The target is the bacterial small ribosomal subunit protein bS16, and the binder is a nanobody, numbered straight along the chain.
Target sequence: MAVKIRLARHGAKGKPFYRIVVADARSPRDGKFIDRVGTYDPRKEPSEIKVDAEKAREWLRKGAQPTDQVRNLLRISGVLEEQKG
Starting nanobody, the first baseline: EVQLVESGGGLVQPGGSLRLSCAASGRSLSSYNMAWFRQAPGQEREFVAGIRSRDGLTLYADSVRGRFTNSRDNSKNTLYLQMNSLRAEDTAVYYCAAISPRRDSSGNVVTIDMYWGQGTLVTVSS

Modelled complex:
């Protein structure tokens, strides 16, 4: 069973808003999801990511695979750090 | 509060190189995780490269790894993106971003603020 952590686009065309979701890899990007770990609003000033970091880390421990974009966002934001434990 | 101004964009042929600069003012770059994003017409803004302030860890999108180098000069309060082996698909407006996590009393990141520059256009075309 392949489970991904990915951005799901929400909002009108040209007015992007995203949810950071956990979903079956076979689900459409913007369709059904298992859980939500955050939101990303690029249009706020400053732009804003809200995240439940403990929930995100728990899904990663369970083997959920973040997309390249989500992985980089979690790492650059400090939610996902290089950890020894 | 922090203000970011990108420069160095332009027209370049495939295979060419450009170096982008992002000059920061109002606050020191060392206070932020710094990143480059890009947006092509009709596409979503995407992460390109980042430098984490605490430890200097560099991050790259898979599409640019090996071709782009992100660096910073804290004495000039400036972030750089060296772009080599440019391809047509690298055509985009490139944005500098300063990234500031906010933490709760337990130290968990709960909100991340992102401050953007106005962007600099890179066109890769023969």
């Amino acid at each position: 069973m392949a489970v991904k952590i990915r951005l799901a686009r929400h909002g009108a065309k040209g007015k992007p808003f995203y949810r950071i979701v956990v979903a079956d890899a076979r689900s459409p990007r913007d369709g059904k999801f298992i859980d939500r770990v955050g939101t990303y609003d690029p249009r706020k000033e400053p732009s804003e990511i809200k995240v439940d970091a403990e929930k995100a880390r728990e899904w990663l421990r369970k083997g959920a695979q973040p997309t390249d974009q989500v992985r980089n966002l979690l790492r650059i934001s400090g939610v996902l750090e290089e950890q020894k434990g | 509060e922090v203000q970011l101004v990108e420069s160095g964009g332009g027209l370049v042929q495939p295979g060419g190189s450009l170096r982008l600069s992002c000059a920061a003012s109002g606050r020191s770059l060392s206070s932020y995780n710094m990143a480059w994003f890009r947006q092509a017409p009709g596409q979503e803004r995407e992460f390109v490269a980042g430098i984490r302030s605490r430890d200097g860890l560099t991050l790259y999108a898979d599409s640019v790894r090996g071709r782009f180098t992100n660096s910073r000069d804290n004495s000039k309060n400036t972030l750089y993106l060296q772009m080599n082996s440019l391809r047509a698909e690298d055509t985009a407006v490139y944005y500098c971003a300063a990234i500031s996590p906010r933490r709760d009393s337990s130290g968990n990141v709960v909100t991340i603020d992102m401050y953007w520059g106005q962007g600099t256009l890179v066109t890769v075309s023969s």
Everything said here about structure and binding is inferred by computation; none of it was observed in an experiment.

Under R52E, predicted affinity for the target goes down, so the baseline stays put. R52 sits in CDR2, where its side chain brushes the target's R75, I76, E81 and E82. E52 keeps only the light touches on R75 and I76. The likely problem is charge: an acid is a poor neighbor for the acidic pair E81 and E82. The binder's E44 also loses its salt bridge with the target's R9, and M114 stops packing on S47, so the damage may not all be local.

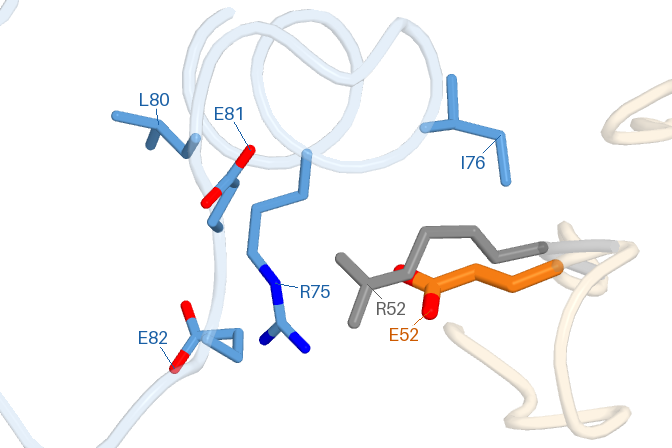
Close-up of R52E, old side chain gray and new one orange, with target residues R75, I76, L80, E81 and E82 in blue. The close-ups each come from a single predicted structure, whose polar contacts are dashed; some don't hold up in repeat predictions, and the text doesn't count them.

Swap in L57M and the binder ends up, by prediction, binding just like the baseline, which is kept. L57 is a CDR2 residue that lightly touches the target's R75 and E82; M57 reaches only R75. Both side chains are greasy and similar in size, which probably explains the small effect. Elsewhere, the binder's R54 picks up a salt bridge with E81 while M114 loses its packing on S47.

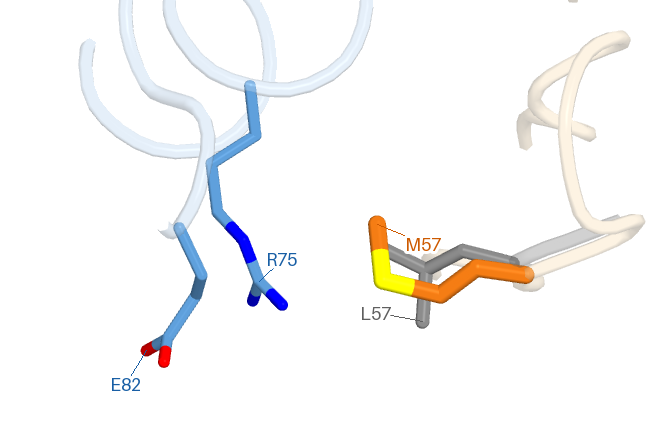
Close-up of L57M, with target residues R75 and E82 drawn.

In the model, V110A renders the binder no more or less sticky toward the target, and it isn't carried forward. Residue 110 is in CDR3, paired backbone to backbone with V51 on a target strand. That hydrogen bond survives the change, as it can, since it doesn't involve the side chain. Around it, R52 gains a hydrogen bond to the backbone of R75 and R54 a salt bridge with E81, while E44 loses its salt bridge with R9.

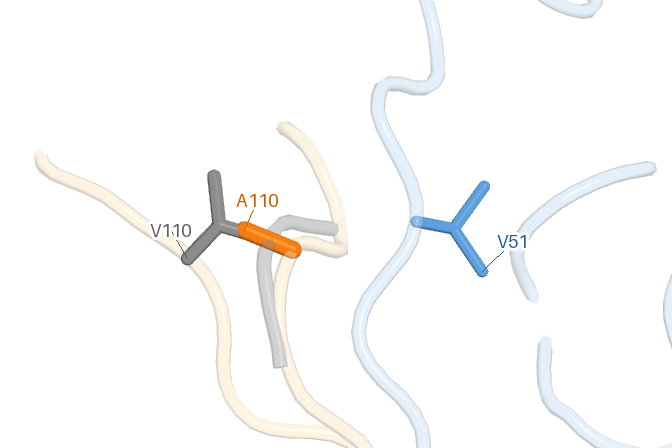
Close-up of V110A, with target residue V51 drawn.

As a result of V110T, predicted affinity increases, and this mutant becomes the new baseline. The backbone pairing with V51 is again unchanged. R52 now hydrogen-bonds to the backbone of E82, and R54 forms a salt bridge with E81. That second contact also turned up in the neutral V110A mutant, so it can't be the whole story. Threonine is close to valine in size but more polar; the contacts don't settle why it does better.

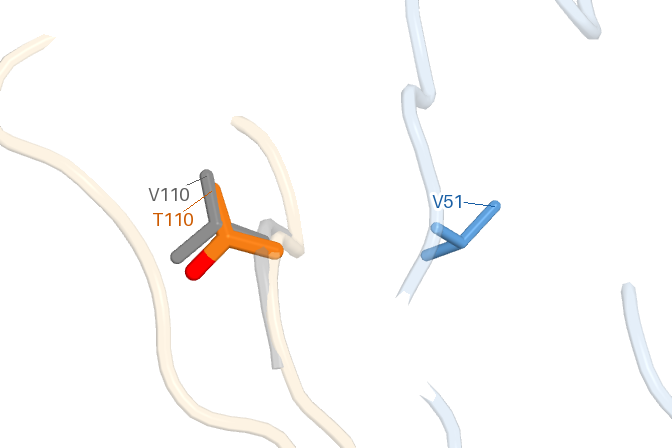
Close-up of V110T, with target residue V51 drawn.

If the baseline is edited by Y115S, it is predicted to bind the target far less strongly, and the change is dropped. Y115, at the end of CDR3, packs its ring on the target's P46, a loop residue. S115 only grazes that proline. Serine is small and polar, so the likely loss is the broad nonpolar contact. A new salt bridge between the binder's D62 and the target's R71 evidently doesn't make up for it.

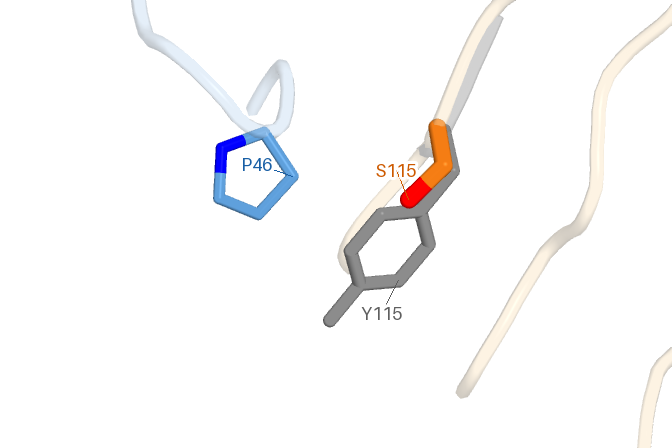
Close-up of Y115S, with target residue P46 drawn.

M114F / the target: predicted unfavorable, so the baseline keeps its methionine. M114 pairs backbone to backbone with S47 and packs on I49. F114 keeps both and adds packing on S47, so on paper nothing is lost at this position. D62 gains a salt bridge with R71, though the binder's R65 now sits near that same positive charge. Perhaps the bulkier, stiffer ring fits less comfortably than methionine, but the contacts don't show it.

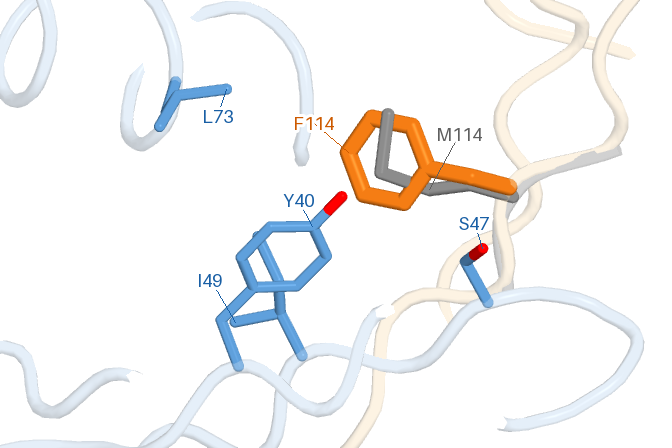
Close-up of M114F, with target residues Y40, S47, I49 and L73 drawn.

Under Y115F, predicted affinity for the target holds steady, and the baseline is unchanged. F115 packs on P46 just as Y115 does. Set beside Y115S, this suggests that the aromatic ring matters here and the hydroxyl doesn't. R52 loses its hydrogen bond to the backbone of E82, with no visible penalty overall.

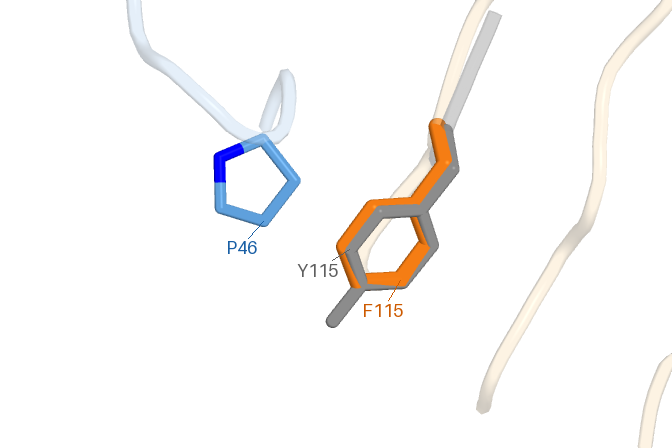
Close-up of Y115F, with target residue P46 drawn.

Swap in R54S and the binder ends up binding about as well as the baseline, again by prediction, so arginine stays. R54, in CDR2, packs on the target's E81 and forms a salt bridge with it. S54 trades that for a hydrogen bond to the same glutamate, which may be enough to compensate. The binder also loses R52's hydrogen bond to the backbone of E82 and V109's packing on G78.

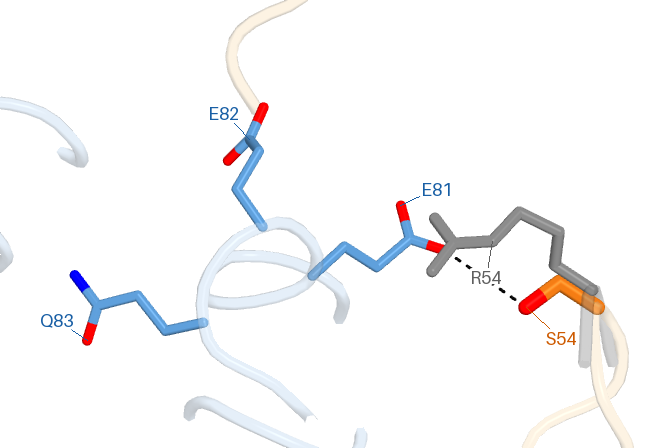
Close-up of R54S, with target residues E81, E82 and Q83 drawn.

In the model, G50T renders the binder less sticky toward the target, and the glycine is retained. G50, in CDR2, barely meets the target's I76, whereas T50 packs on it. That local gain comes with losses around it: F37 no longer packs on L73, L59 on I76, or D62 on D68. A plausible reading is that the added bulk pushes the neighbors out of good contact.

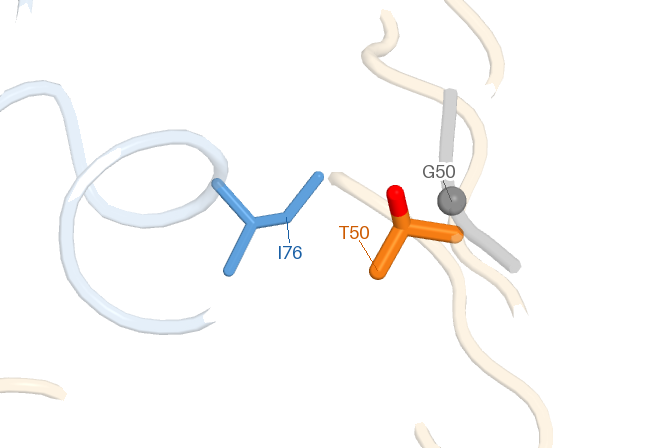
Close-up of G50T, with target residue I76 drawn.

As a result of R103D, predicted affinity holds, and the baseline carries on unchanged. R103, in CDR3, makes a salt bridge with the target's E81; D103 has no lasting contact with the target. N108 loses its hydrogen bonds to E54 and R57, and R52 its bond to the backbone of E82. In return, V109 packs on K50 and T110 on V79. Those new nonpolar contacts may offset the lost polar ones.

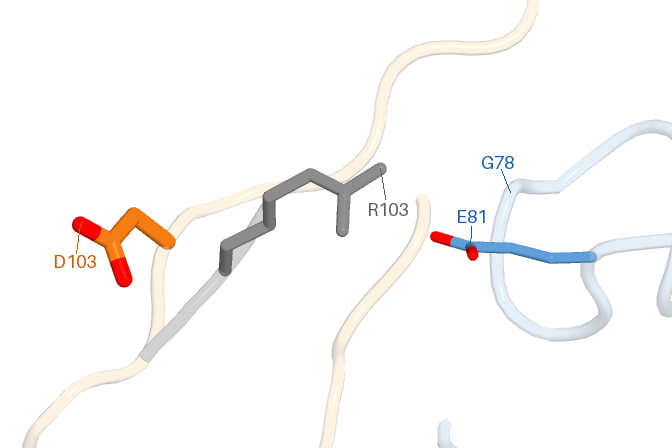
Close-up of R103D, with target residues G78 and E81 drawn.

If the baseline is edited by D55S, it is predicted to bind the target just as strongly, and the change isn't kept. D55, in CDR2, lies lightly against E82 and K84, one like charge and one opposite, so its net contribution could well be small. S55 makes no lasting contact. R52, R54 and R103 all lose their polar contacts with E81 or E82, while R52 packs on I76 instead.

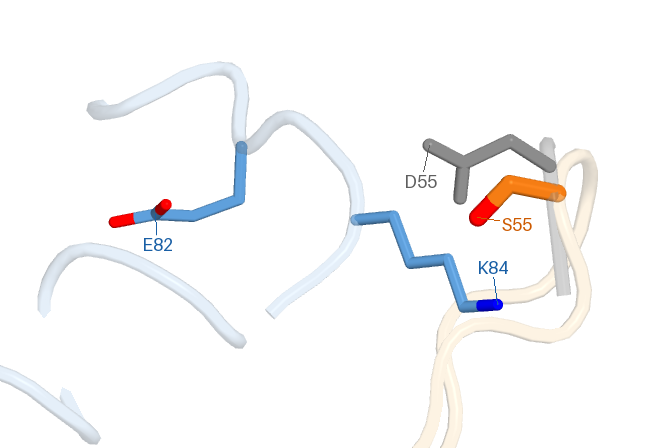
Close-up of D55S, with target residues E82 and K84 drawn.

D113Y / the target: predicted favorable, and the mutant becomes the new baseline, on top of V110T. D113, in CDR3, packs on P46 but holds its negative charge close to the target's E48. Y113 still packs on P46 and now on E48 too. The simplest explanation is that a like-charge clash has been replaced by aromatic contact. The gain comes even though R102 loses its salt bridge with E48.

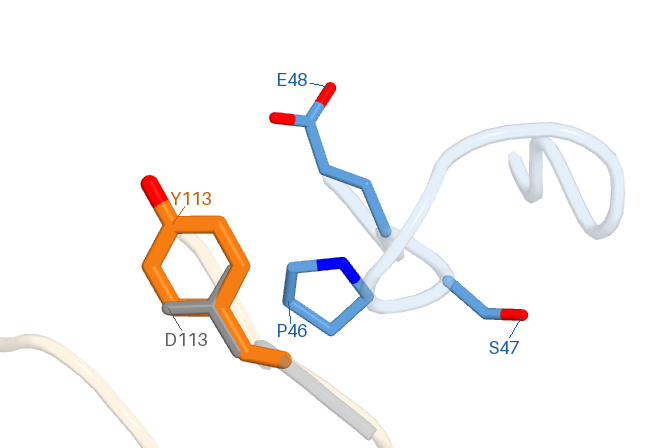
Close-up of D113Y, with target residues P46, S47 and E48 drawn.

Under M114F, tried again now that Y113 is next door, predicted affinity for the target goes down, and methionine stays. As before, F114 keeps the backbone pairing with S47 and the packing on I49. No contact changes elsewhere either, so the contacts offer no explanation. Methionine's flexibility may simply suit this spot better than a rigid ring.

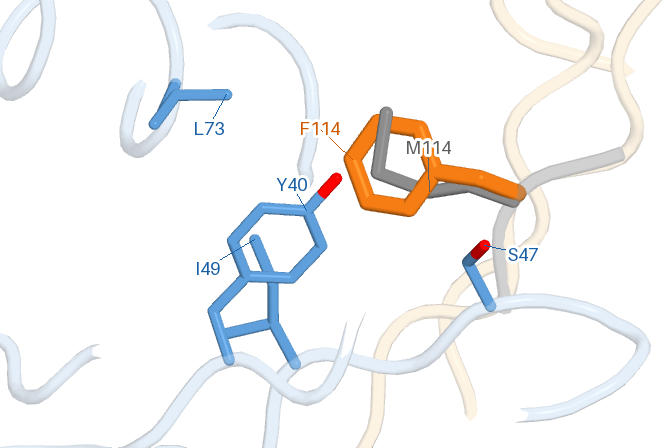
Close-up of M114F beside Y113, with target residues Y40, S47, I49 and L73 drawn.

Swap in I51Y and the binder ends up, as predicted, level with the baseline, which keeps its isoleucine. I51, in CDR2, only skims the target's I76, and so does Y51. A residue with so little contact probably has little to lose or gain, even with a much larger side chain.

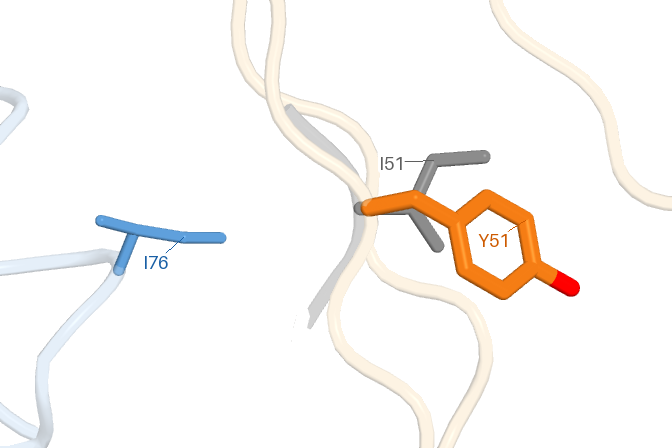
Close-up of I51Y, with target residue I76 drawn.

In the model, P101V renders the binder stickier toward the target, and it joins V110T and D113Y in the new baseline. P101, in CDR3, just reaches the target's S77, a helix residue, while V101 packs on it. L57 also begins to pack on E82, and V109 gives up its contact with G78. The better nonpolar contact at S77 is the likely reason, though the shift at L57 may contribute.

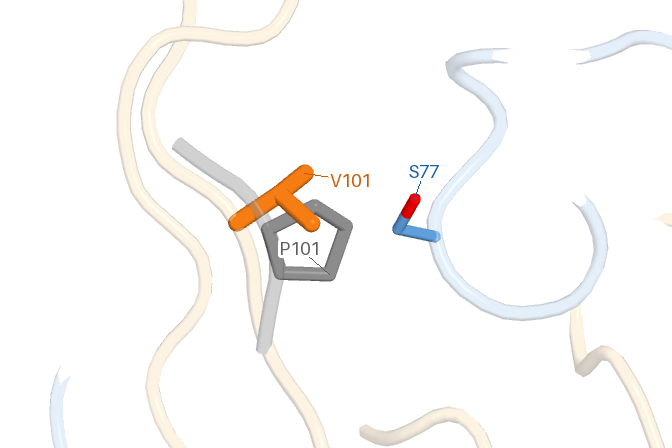
Close-up of P101V, with target residue S77 drawn.

As a result of R54Y, predicted affinity holds, and the baseline keeps R54. Tyrosine gives up the salt bridge with E81 and merely grazes that residue. E44 gains a hydrogen bond to the target's Y18, and R52 packs on I76, which might cover the loss. Like R54S, this suggests that the charge at position 54 isn't essential.

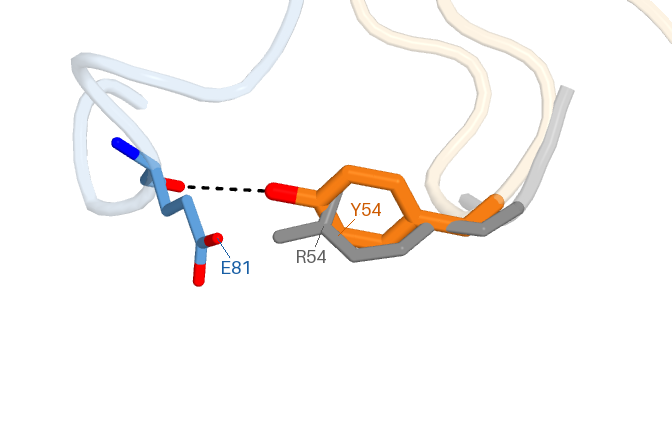
Close-up of R54Y, with target residue E81 drawn.

If the baseline is edited by T111A, it is predicted to bind the target just as strongly, so there is no reason to replace it. T111, in CDR3, packs on E48; A111 only lightly touches I49, K50 and V51. R52 gains packing on I76. The threonine's contact is probably worth little by itself.

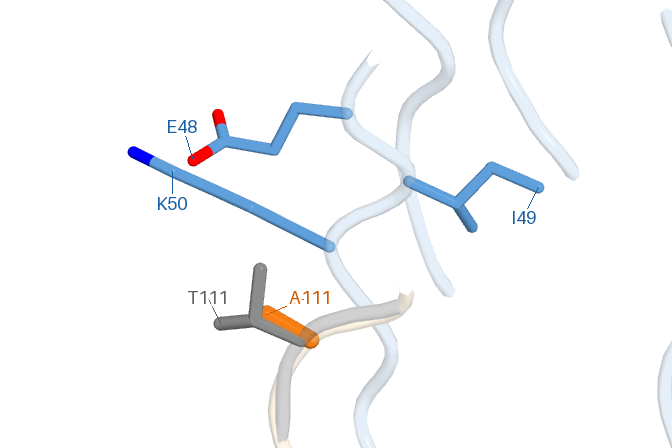
Close-up of T111A, with target residues E48, I49 and K50 drawn.

The best design overall is therefore the starting nanobody with V110T + D113Y + P101V, predicted to bind far better than the start.
Final sequence: EVQLVESGGGLVQPGGSLRLSCAASGRSLSSYNMAWFRQAPGQEREFVAGIRSRDGLTLYADSVRGRFTNSRDNSKNTLYLQMNSLRAEDTAVYYCAAISVRRDSSGNVTTIYMYWGQGTLVTVSS

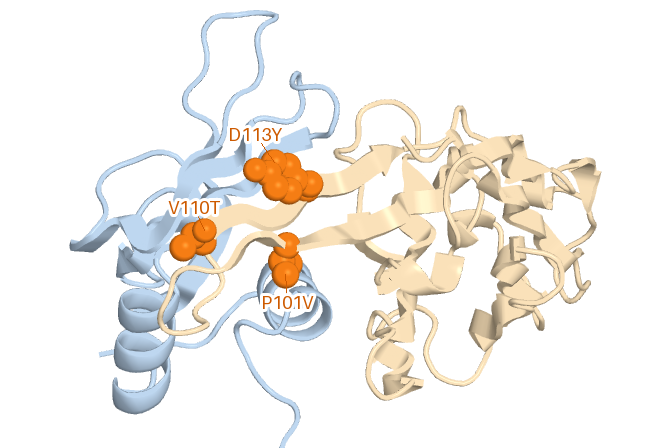
The whole final complex, target pale blue and binder pale orange, with the side chains that differ from the start as orange spheres.

So what does bS16 want from a binder here? The predictions favor a CDR3 that runs along the target strand from S47 to V51, with residues 110, 112 and 114 pairing through their backbones. On that frame, position 115 needs an aromatic ring against P46: Tyr and Phe do equally well, Ser very badly. Position 113 also favors an aromatic over an acid, since E48 is close by. Position 114 prefers Met to Phe in both backgrounds tried. Position 110 does best with Thr, for reasons the contacts leave open.

The second patch is the helix end around I76 and S77. N33, L59 and I99 all meet I76 in the final model, though none of them was varied. Position 101 favors a Val that can pack on S77, and position 50 should stay Gly rather than Thr.

Around E81 and E82, avoid an acid at position 52. Don't overrate the salt bridges, though: R54 can become Ser or Tyr, and R103 even Asp, with no predicted loss. Positions 51, 55, 57 and 111 also tolerated the one change each was given, which makes them reasonable places to adjust other properties.